Substitutions in a minibinder against UPF0225 protein THMIRHAS_13470

The target, UPF0225 protein THMIRHAS_13470 from Piscirickettsiaceae (possibly one domain of it): MNEINLCPCNSGKLYVDCCQPLHLNAQNALTAEQLMRSRYCAFVLHDADYLLRTWHPRTRPQTIEFEKNIVWTGLNINGRKQGRKKDQQGWVTFVAHYRVVDLEEPPQTGHLHETSFFSRDSAGHWYYEDGQIK

The starting binder, a minibinder of 82 residues: MSEYERRRRRVRRLVQKLRTILHKALLRPLPSSDRKELRRIKRAIRHSDDFDEIERLAKEFVEFVKYVAPNLREFVENYLAQ

Predicted starting complex, target first:
Amino acid sequence: MNEINLCPCNSGKLYVDCCQPLHLNAQNALTAEQLMRSRYCAFVLHDADYLLRTWHPRTRPQTIEFEKNIVWTGLNINGRKQGRKKDQQGWVTFVAHYRVVDLEEPPQTGHLHETSFFSRDSAGHWYYEDGQIK
Amino acid sequence: MSEYERRRRRVRRLVQKLRTILHKALLRPLPSSDRKELRRIKRAIRHSDDFDEIERLAKEFVEFVKYVAPNLREFVENYLAQ
Repeated sequence: MNEINLCPCNSGKLYVDCCQPLHLNAQNALTAEQLMRSRYCAFVLHDADYLLRTWHPRTRPQTIEFEKNIVWTGLNINGRKQGRKKDQQGWVTFVAHYRVVDLEEPPQTGHLHETSFFSRDSAGHWYYEDGQIK
Repeated sequence: MSEYERRRRRVRRLVQKLRTILHKALLRPLPSSDRKELRRIKRAIRHSDDFDEIERLAKEFVEFVKYVAPNLREFVENYLAQ
């Protein structure tokens, strides 16, 4: 983490007060945005188990491997459609920033601009289902 | 500028675009075999000095990206058209 343990999702909260309770399975995400932020942090931390158990079964990959040469450097939420505590589905639009640190190529920065779709199961758990990359 | 120099510049721009496409594809949780194949094709492009071979490999790379990461299809098509 950073030196004061701020959550990587850029919420302004400490990790212990933001995404860590979700990663430890001590809480469930209440909104699509909260799930999206926690999944971003799971990519930062290479937490494959969290990503898999929050991935909708219909679209879930069998395994996850992380790219070692890509480092996530920031997250900005740009929009939401539904995804509130009482909704059954939601969309979150965000920009996630990254840096490429491959020794065989010059250093490079980039961003991922995506609208992610989330839905709830019958028990009310939020899942990531799919994303449209812009 | 010669036809050779125009083609060389076009190929160089294509290769630079493929770097960006590769990185965006690698942001997705892809199986190890798909990651290895993407990197294999990109390395073959890097080590080639034959413009015909580079362009053929670039097409193969792009089609493979669209196959393994279909949510990138629209981005890739728009980006290559720029």

The site spans target strands carrying Ile70, Trp72, Tyr98, Val100, Gln108, Leu112 and Ile133, and loops carrying Glu65, Glu67, Glu104 and Glu105. All structures and binding effects here are computed, not measured. Each trial alters the incumbent, the best binder so far, and is compared with it.

Trial 1. What does p.Arg19His/p.Leu27Ile do to predicted binding? In binder helix 1, Arg19 forms a salt bridge with target Glu105 and hydrogen bonds to Gln108 and the Pro106 backbone. Binder Leu27 lies against target Ile70, Trp72, Tyr98 and Leu112. Result: Predicted binding weakens, and the starting design remains the incumbent. Ile27 keeps the same hydrophobic partners, while His19 loses the salt bridge and backbone bond. The shorter, mostly neutral histidine is the likelier cause, though neither substitution is tested alone.

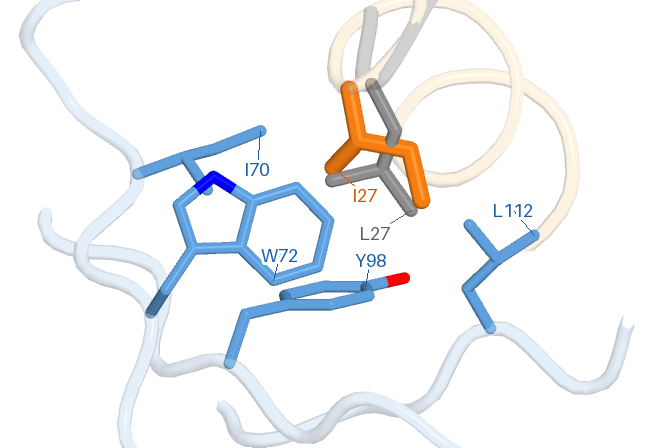
Position 27 in p.Leu27Ile beside target Ile70, Trp72, Tyr98 and Leu112, with the old side chain gray, the new one orange and target residues blue. Throughout, dashed lines are the polar contacts of just the one model drawn; the text counts only contacts that most of the models share.

Trial 2. Is modelled binding tighter, looser or the same with p.Lys42Arg? Lys42, in binder helix 2, only grazes target Glu105. Result: Tighter in the model, so this becomes the incumbent. Arg42 forms a salt bridge with Glu105, probably helped by its longer reach. Binder Arg19 now also rests against target Gln108, and binder Arg46 against Glu105, though Arg46 loses its bond to the target's Glu104 backbone.

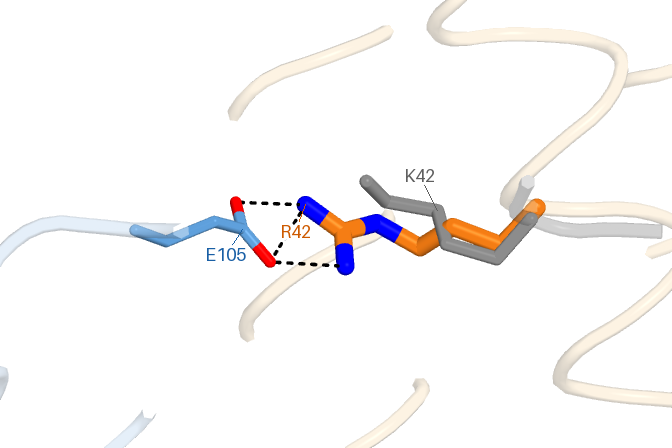
p.Lys42Arg beside target Glu105.

Trial 3. Would p.Arg19Gln/p.Arg28Trp be expected to hold the target more firmly? Binder Arg19 engages target Glu105, Pro106 and Gln108. Arg28, in the loop after binder helix 1, pairs with target Glu114 and leans on Ile133. Result: No, far less firmly in the prediction; the incumbent stays. Gln19 makes only a hydrogen bond to target Glu105, and Trp28 just brushes target Tyr128. Removing two positive charges from acidic partners plausibly explains this, but their shares cannot be separated.

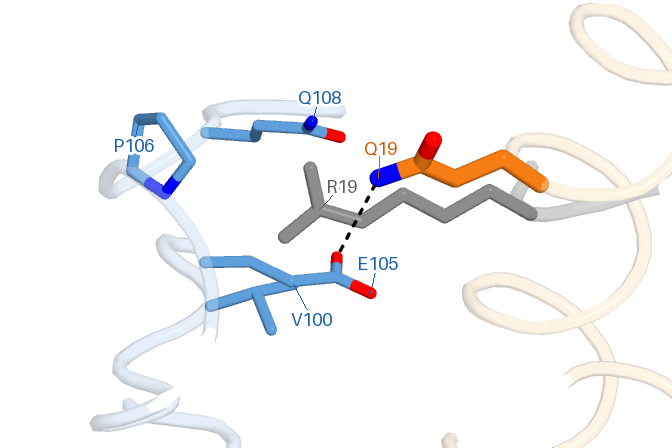
p.Arg19Gln with target Val100, Glu105, Pro106 and Gln108.

Trial 4. How does p.Arg19Lys/p.Asn71Val affect computed binding? Binder Arg19 has its three target partners, Glu105, Pro106 and Gln108. Asn71, in binder helix 4, hydrogen bonds to the backbone of target Gly131. Result: Computed binding weakens, and the pair is dropped. Lys19 keeps only the Glu105 salt bridge. Val71 nestles against target Gly131 and Ile133 and bonds backbone to backbone with the latter. These gains may be too small to offset the hydrogen bonds lost.

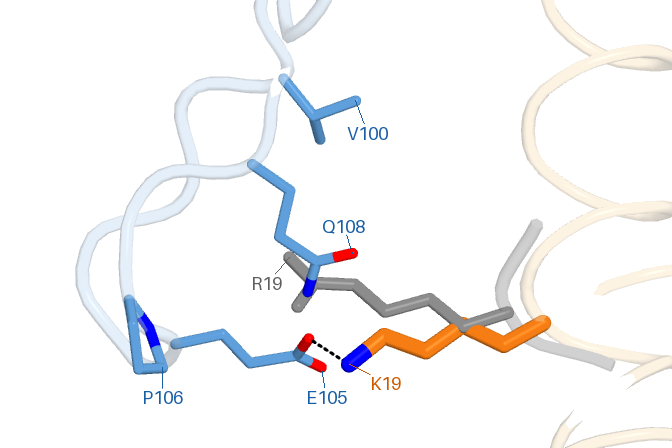
p.Arg19Lys with target Val100, Glu105, Pro106 and Gln108.

Trial 5. Give a prediction for p.Arg19Lys/p.Glu74Asp: tighter, looser or the same? Binder Arg19 again starts out engaging target Glu105, Pro106 and Gln108, while Glu74, in binder helix 4, hydrogen bonds to target Gln132. Result: Predicted to be looser; the incumbent stays. Lys19 pairs with Glu105 and touches Gln108 but lacks arginine's hydrogen bonds. The shorter Asp74 hardly reaches Gln132, and binder Arg42 loses its salt bridge. Either substitution could contribute.

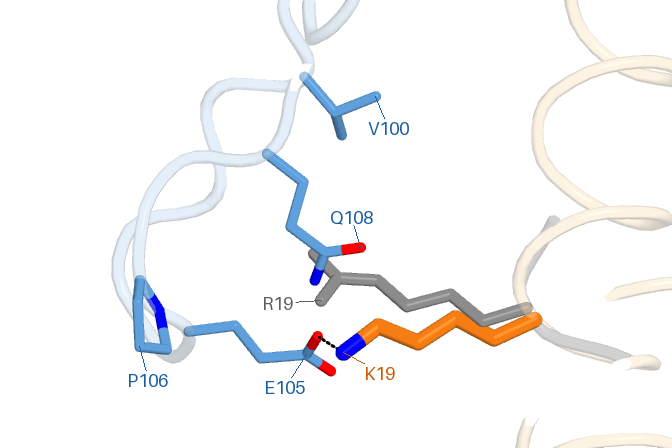
p.Arg19Lys near target Glu105, Pro106 and Gln108.

Trial 6. Would the modelled grip be firmer with p.Arg19Trp? This replaces the binder arginine linking target Glu105, Pro106 and Gln108. Result: No, it is modelled as far weaker, and the substitution is dropped. Trp19 finds no stable contact and the binder shifts, losing the Arg42 salt bridge and Leu27's contact with target Leu112. A bulky, uncharged ring seems unable to serve this polar patch.

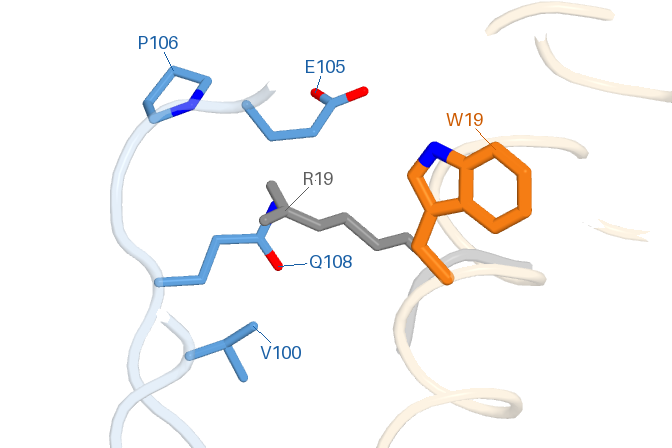
p.Arg19Trp with target Val100, Glu105, Pro106 and Gln108.

Trial 7. What consequence does p.Leu26Arg/p.Arg43Pro have for predicted binding? Leu26, in binder helix 1, rests against target Glu67. Arg43, in binder helix 2, has no lasting target contact. Result: Predicted binding becomes far weaker; the incumbent stays. The binder cannot be placed reliably, so no new contacts can be read. Proline may disrupt helix 2, or a charge may be unwelcome at position 26, or both.

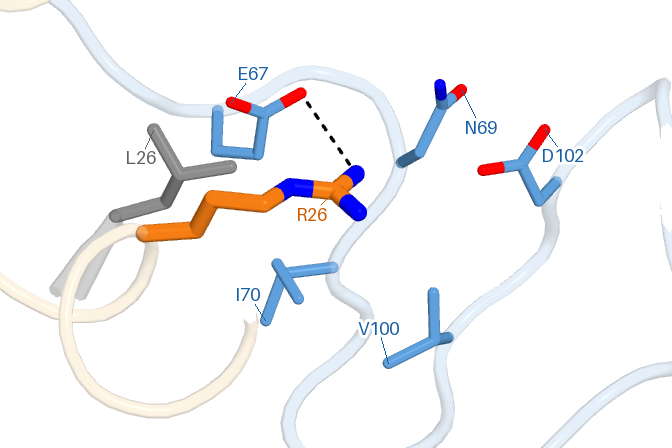
p.Leu26Arg with target Glu67, Asn69, Ile70, Val100 and Asp102.

Trial 8. Tighter, looser or the same: what is computed for p.Leu72Arg? Leu72, in binder helix 4, lies against target Ile133. Result: Far looser by computation, and not retained. Again no dependable pose emerges. A long, charged side chain probably fits badly beside this hydrophobic residue, though there are no contacts to confirm it.

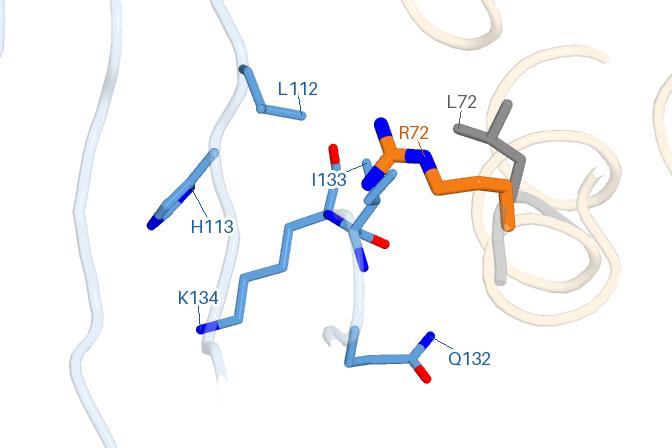
p.Leu72Arg, with the variant laid onto the incumbent's pose, near target Leu112, Gln132, Ile133 and Lys134.

Trial 9. With p.Leu26Lys, is the binder predicted to hold on more firmly? Binder Leu26 sits against acidic target Glu67. Result: No, far less firmly in the prediction; the incumbent stays. Lys26 does form a salt bridge with Glu67, and binder Thr20 gains a hydrogen bond to target Gln108, but binder Arg39 loses its own bridge to Glu67. That exchange hardly explains so large a drop. As may be true in trial 7, the charge could crowd nearby binder arginines or remove useful hydrophobic packing.

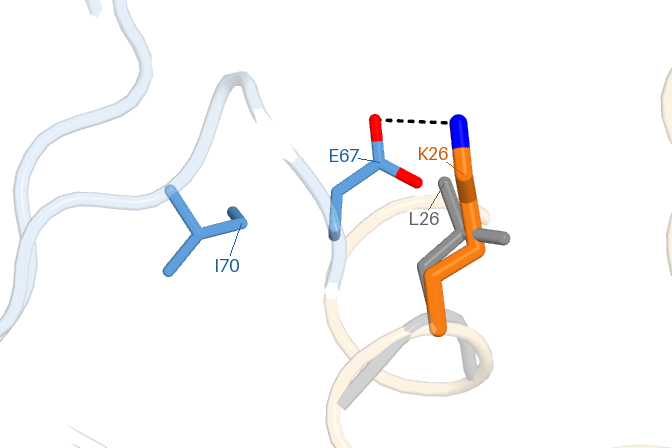
p.Leu26Lys beside target Glu67 and Ile70.

Trial 10. What happens to modelled binding with p.His23Ile/p.Arg35Lys? His23, in binder helix 1, touches target Val100 and hydrogen bonds to Gln108. Arg35, in binder helix 2, pairs with target Glu67 and bonds to the Glu65 backbone. Result: Modelled binding strengthens, and both substitutions enter the incumbent. Ile23 fits against target Tyr98 and Val100, while Lys35 keeps arginine's contacts. Binder Thr20 and Asn71 gain hydrogen bonds to target Gln108 and Asp130, respectively, and binder Leu27 leaves target Leu112. Better hydrophobic packing at position 23 is a plausible reason, but no trial isolates it.

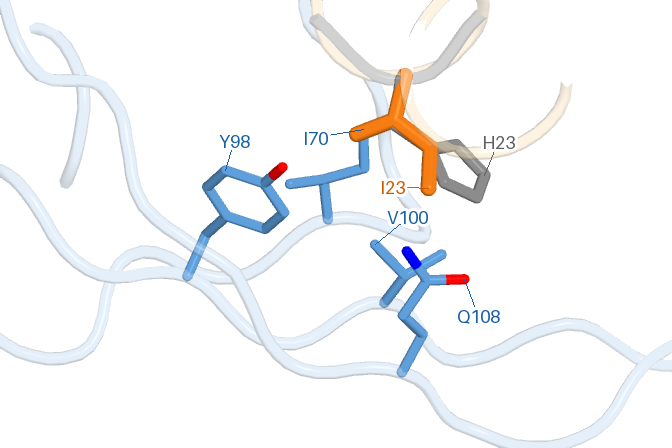
p.His23Ile with target Ile70, Tyr98, Val100 and Gln108.

Trial 11. Does p.Arg19Lys alone give tighter, looser or the same predicted binding? In this incumbent, binder Arg19 still engages target Glu105, Gln108 and the Pro106 backbone. Result: Far looser in the prediction, and not kept. Lys19 preserves the salt bridge and the Gln108 hydrogen bond, losing only the backbone bond. Arginine's branched guanidinium can serve several acceptors at once, which may matter more than charge alone, although one missing bond only partly explains a drop this large.

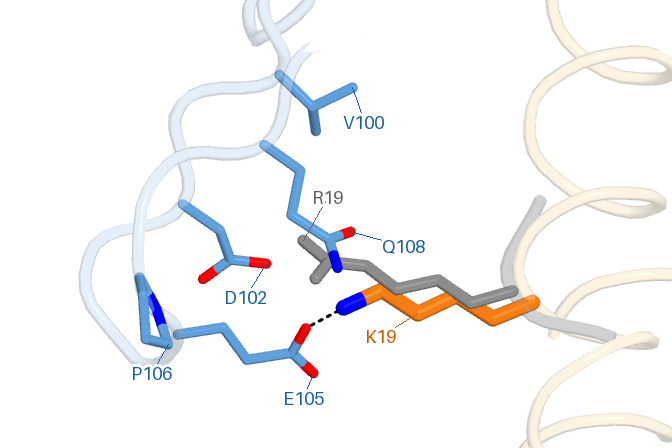
p.Arg19Lys with target Asp102, Glu105, Pro106 and Gln108.

Trial 12. Would p.Leu72Ala give a firmer computed hold? Binder Leu72 still lies against target Ile133. Result: No, the computed hold is about as firm as before; the incumbent stays. Ala72 scarcely touches Ile133, but binder Asn71 gains a backbone hydrogen bond to it, perhaps compensating. This suggests that trial 8 reflects arginine's charge or length more than the loss of leucine.

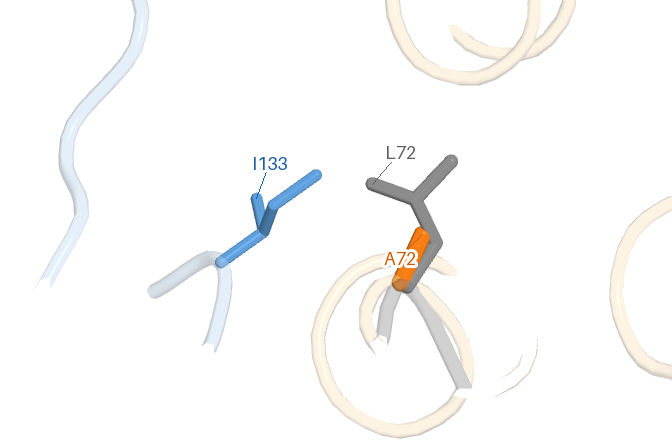
p.Leu72Ala beside target Ile133.

Trial 13. What effect is p.Ala44Leu expected to have on binding? Ala44, in binder helix 2, makes no lasting contact with the target. Result: Essentially none is predicted, and the incumbent stays. Leu44 makes no lasting contact either, so its extra bulk presumably falls outside the interface.

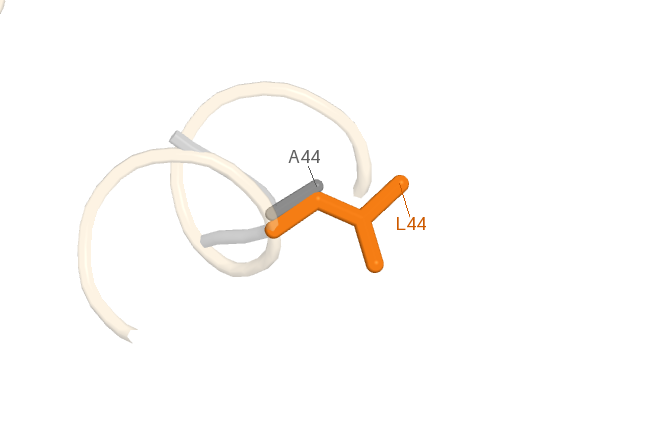
p.Ala44Leu, with no target residue close enough to be drawn.

Trial 14. Give a verdict on the modelled binding of p.Leu72Ala/p.Phe75Met: tighter, looser or the same? In binder helix 4, Leu72 meets target Ile133 and Phe75 meets target Lys134. Result: Far looser in the model; the pair is dropped. Neither new residue stays in touch with the target, and the binder shifts. Binder Arg19 loses several contacts, while binder Lys35 and Arg39 gain contacts with target Glu65. Since p.Leu72Ala alone changes little, the cause appears to be p.Phe75Met, by itself or combined with it. Helix 4 may need at least one of its original hydrophobic supports.

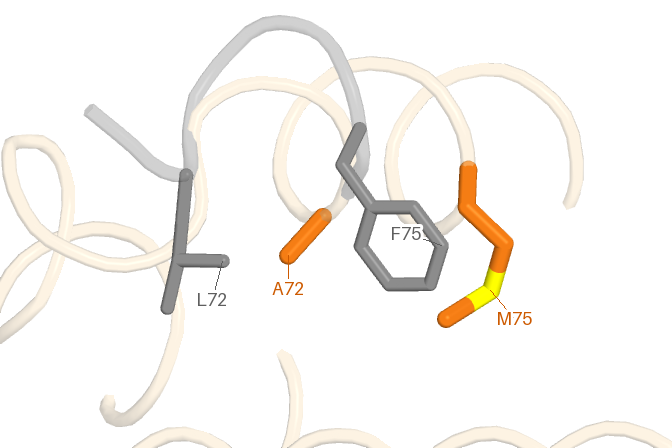
p.Leu72Ala/p.Phe75Met, with the old binder laid onto the new pose and no target residue close enough to be drawn.

Trial 15. Would the binder be expected to hold more firmly with p.Lys24Val? Lys24, in binder helix 1, hydrogen bonds to the backbone of target His111. Result: No, predicted binding is about as firm as before, and the incumbent stays. Val24 gives up that bond and settles against target Leu112, apparently an even trade of a polar contact for a hydrophobic one.

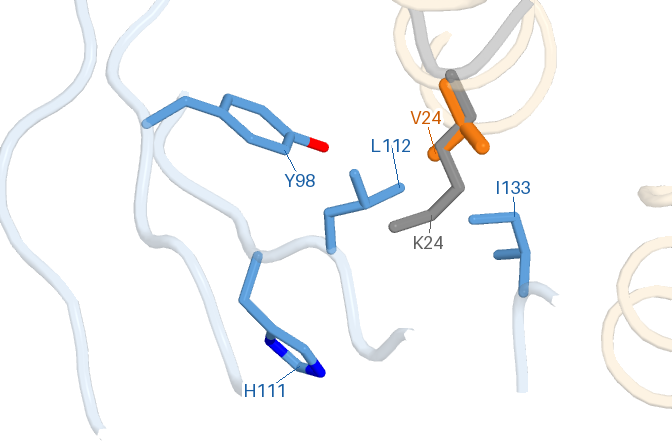
p.Lys24Val with target Tyr98, His111, Leu112 and Ile133.

Trial 16. What consequence does p.Ser32Pro have for computed binding? Ser32, in binder helix 2, lightly brushes target Glu65. Result: Computed binding is about the same; the incumbent stays. Pro32 only skims target Thr63 and Glu65. It lies near the start of the helix, where proline is often tolerated.

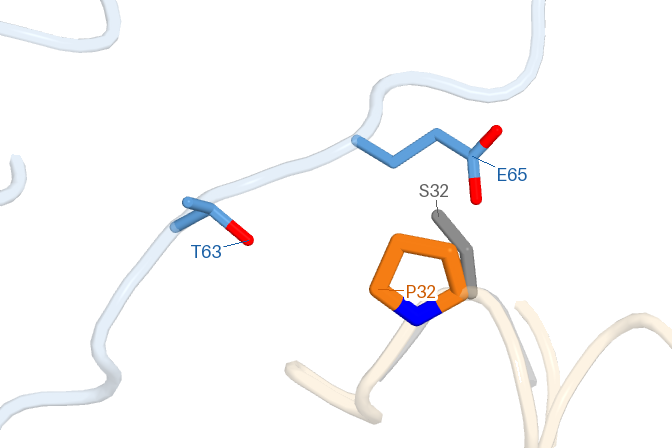
p.Ser32Pro beside target Thr63 and Glu65.

The best design overall comes from trial 10 and carries p.His23Ile/p.Arg35Lys/p.Lys42Arg. It is predicted to bind far better than the start, with a confidently modelled interface.

Its sequence is: MSEYERRRRRVRRLVQKLRTILIKALLRPLPSSDKKELRRIRRAIRHSDDFDEIERLAKEFVEFVKYVAPNLREFVENYLAQ

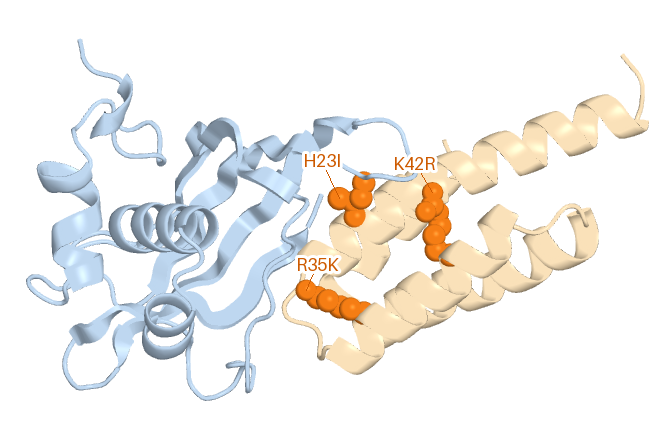
The final complex, with the target pale blue, the binder pale orange and side chains that differ from the start as orange spheres.

For this target, the predictions favor a hydrophobic center flanked by well-placed positive charges. Binder Ile23 and Leu27 cover target Ile70, Trp72, Tyr98 and Val100. Arginine is preferred to lysine at binder position 19, where it links target Glu105, Pro106 and Gln108, and at position 42, where it reaches Glu105. The favored design also pairs binder Arg46 with target Glu104 and Glu105, binder Lys35 and Arg39 with target Glu67, and binder Arg28 with target Glu114, though none of these is tested alone. Along target Ile133 and Lys134, it keeps a nonpolar residue at binder position 72 and phenylalanine at 75. Binder positions 24, 32 and 44 tolerate the substitutions tried.

The predictions argue against replacing binder Arg19, trimming binder Leu72 while also replacing Phe75, or putting a positive charge at binder position 26 or 72, even where a target acid offers a salt bridge, as Glu67 does at position 26.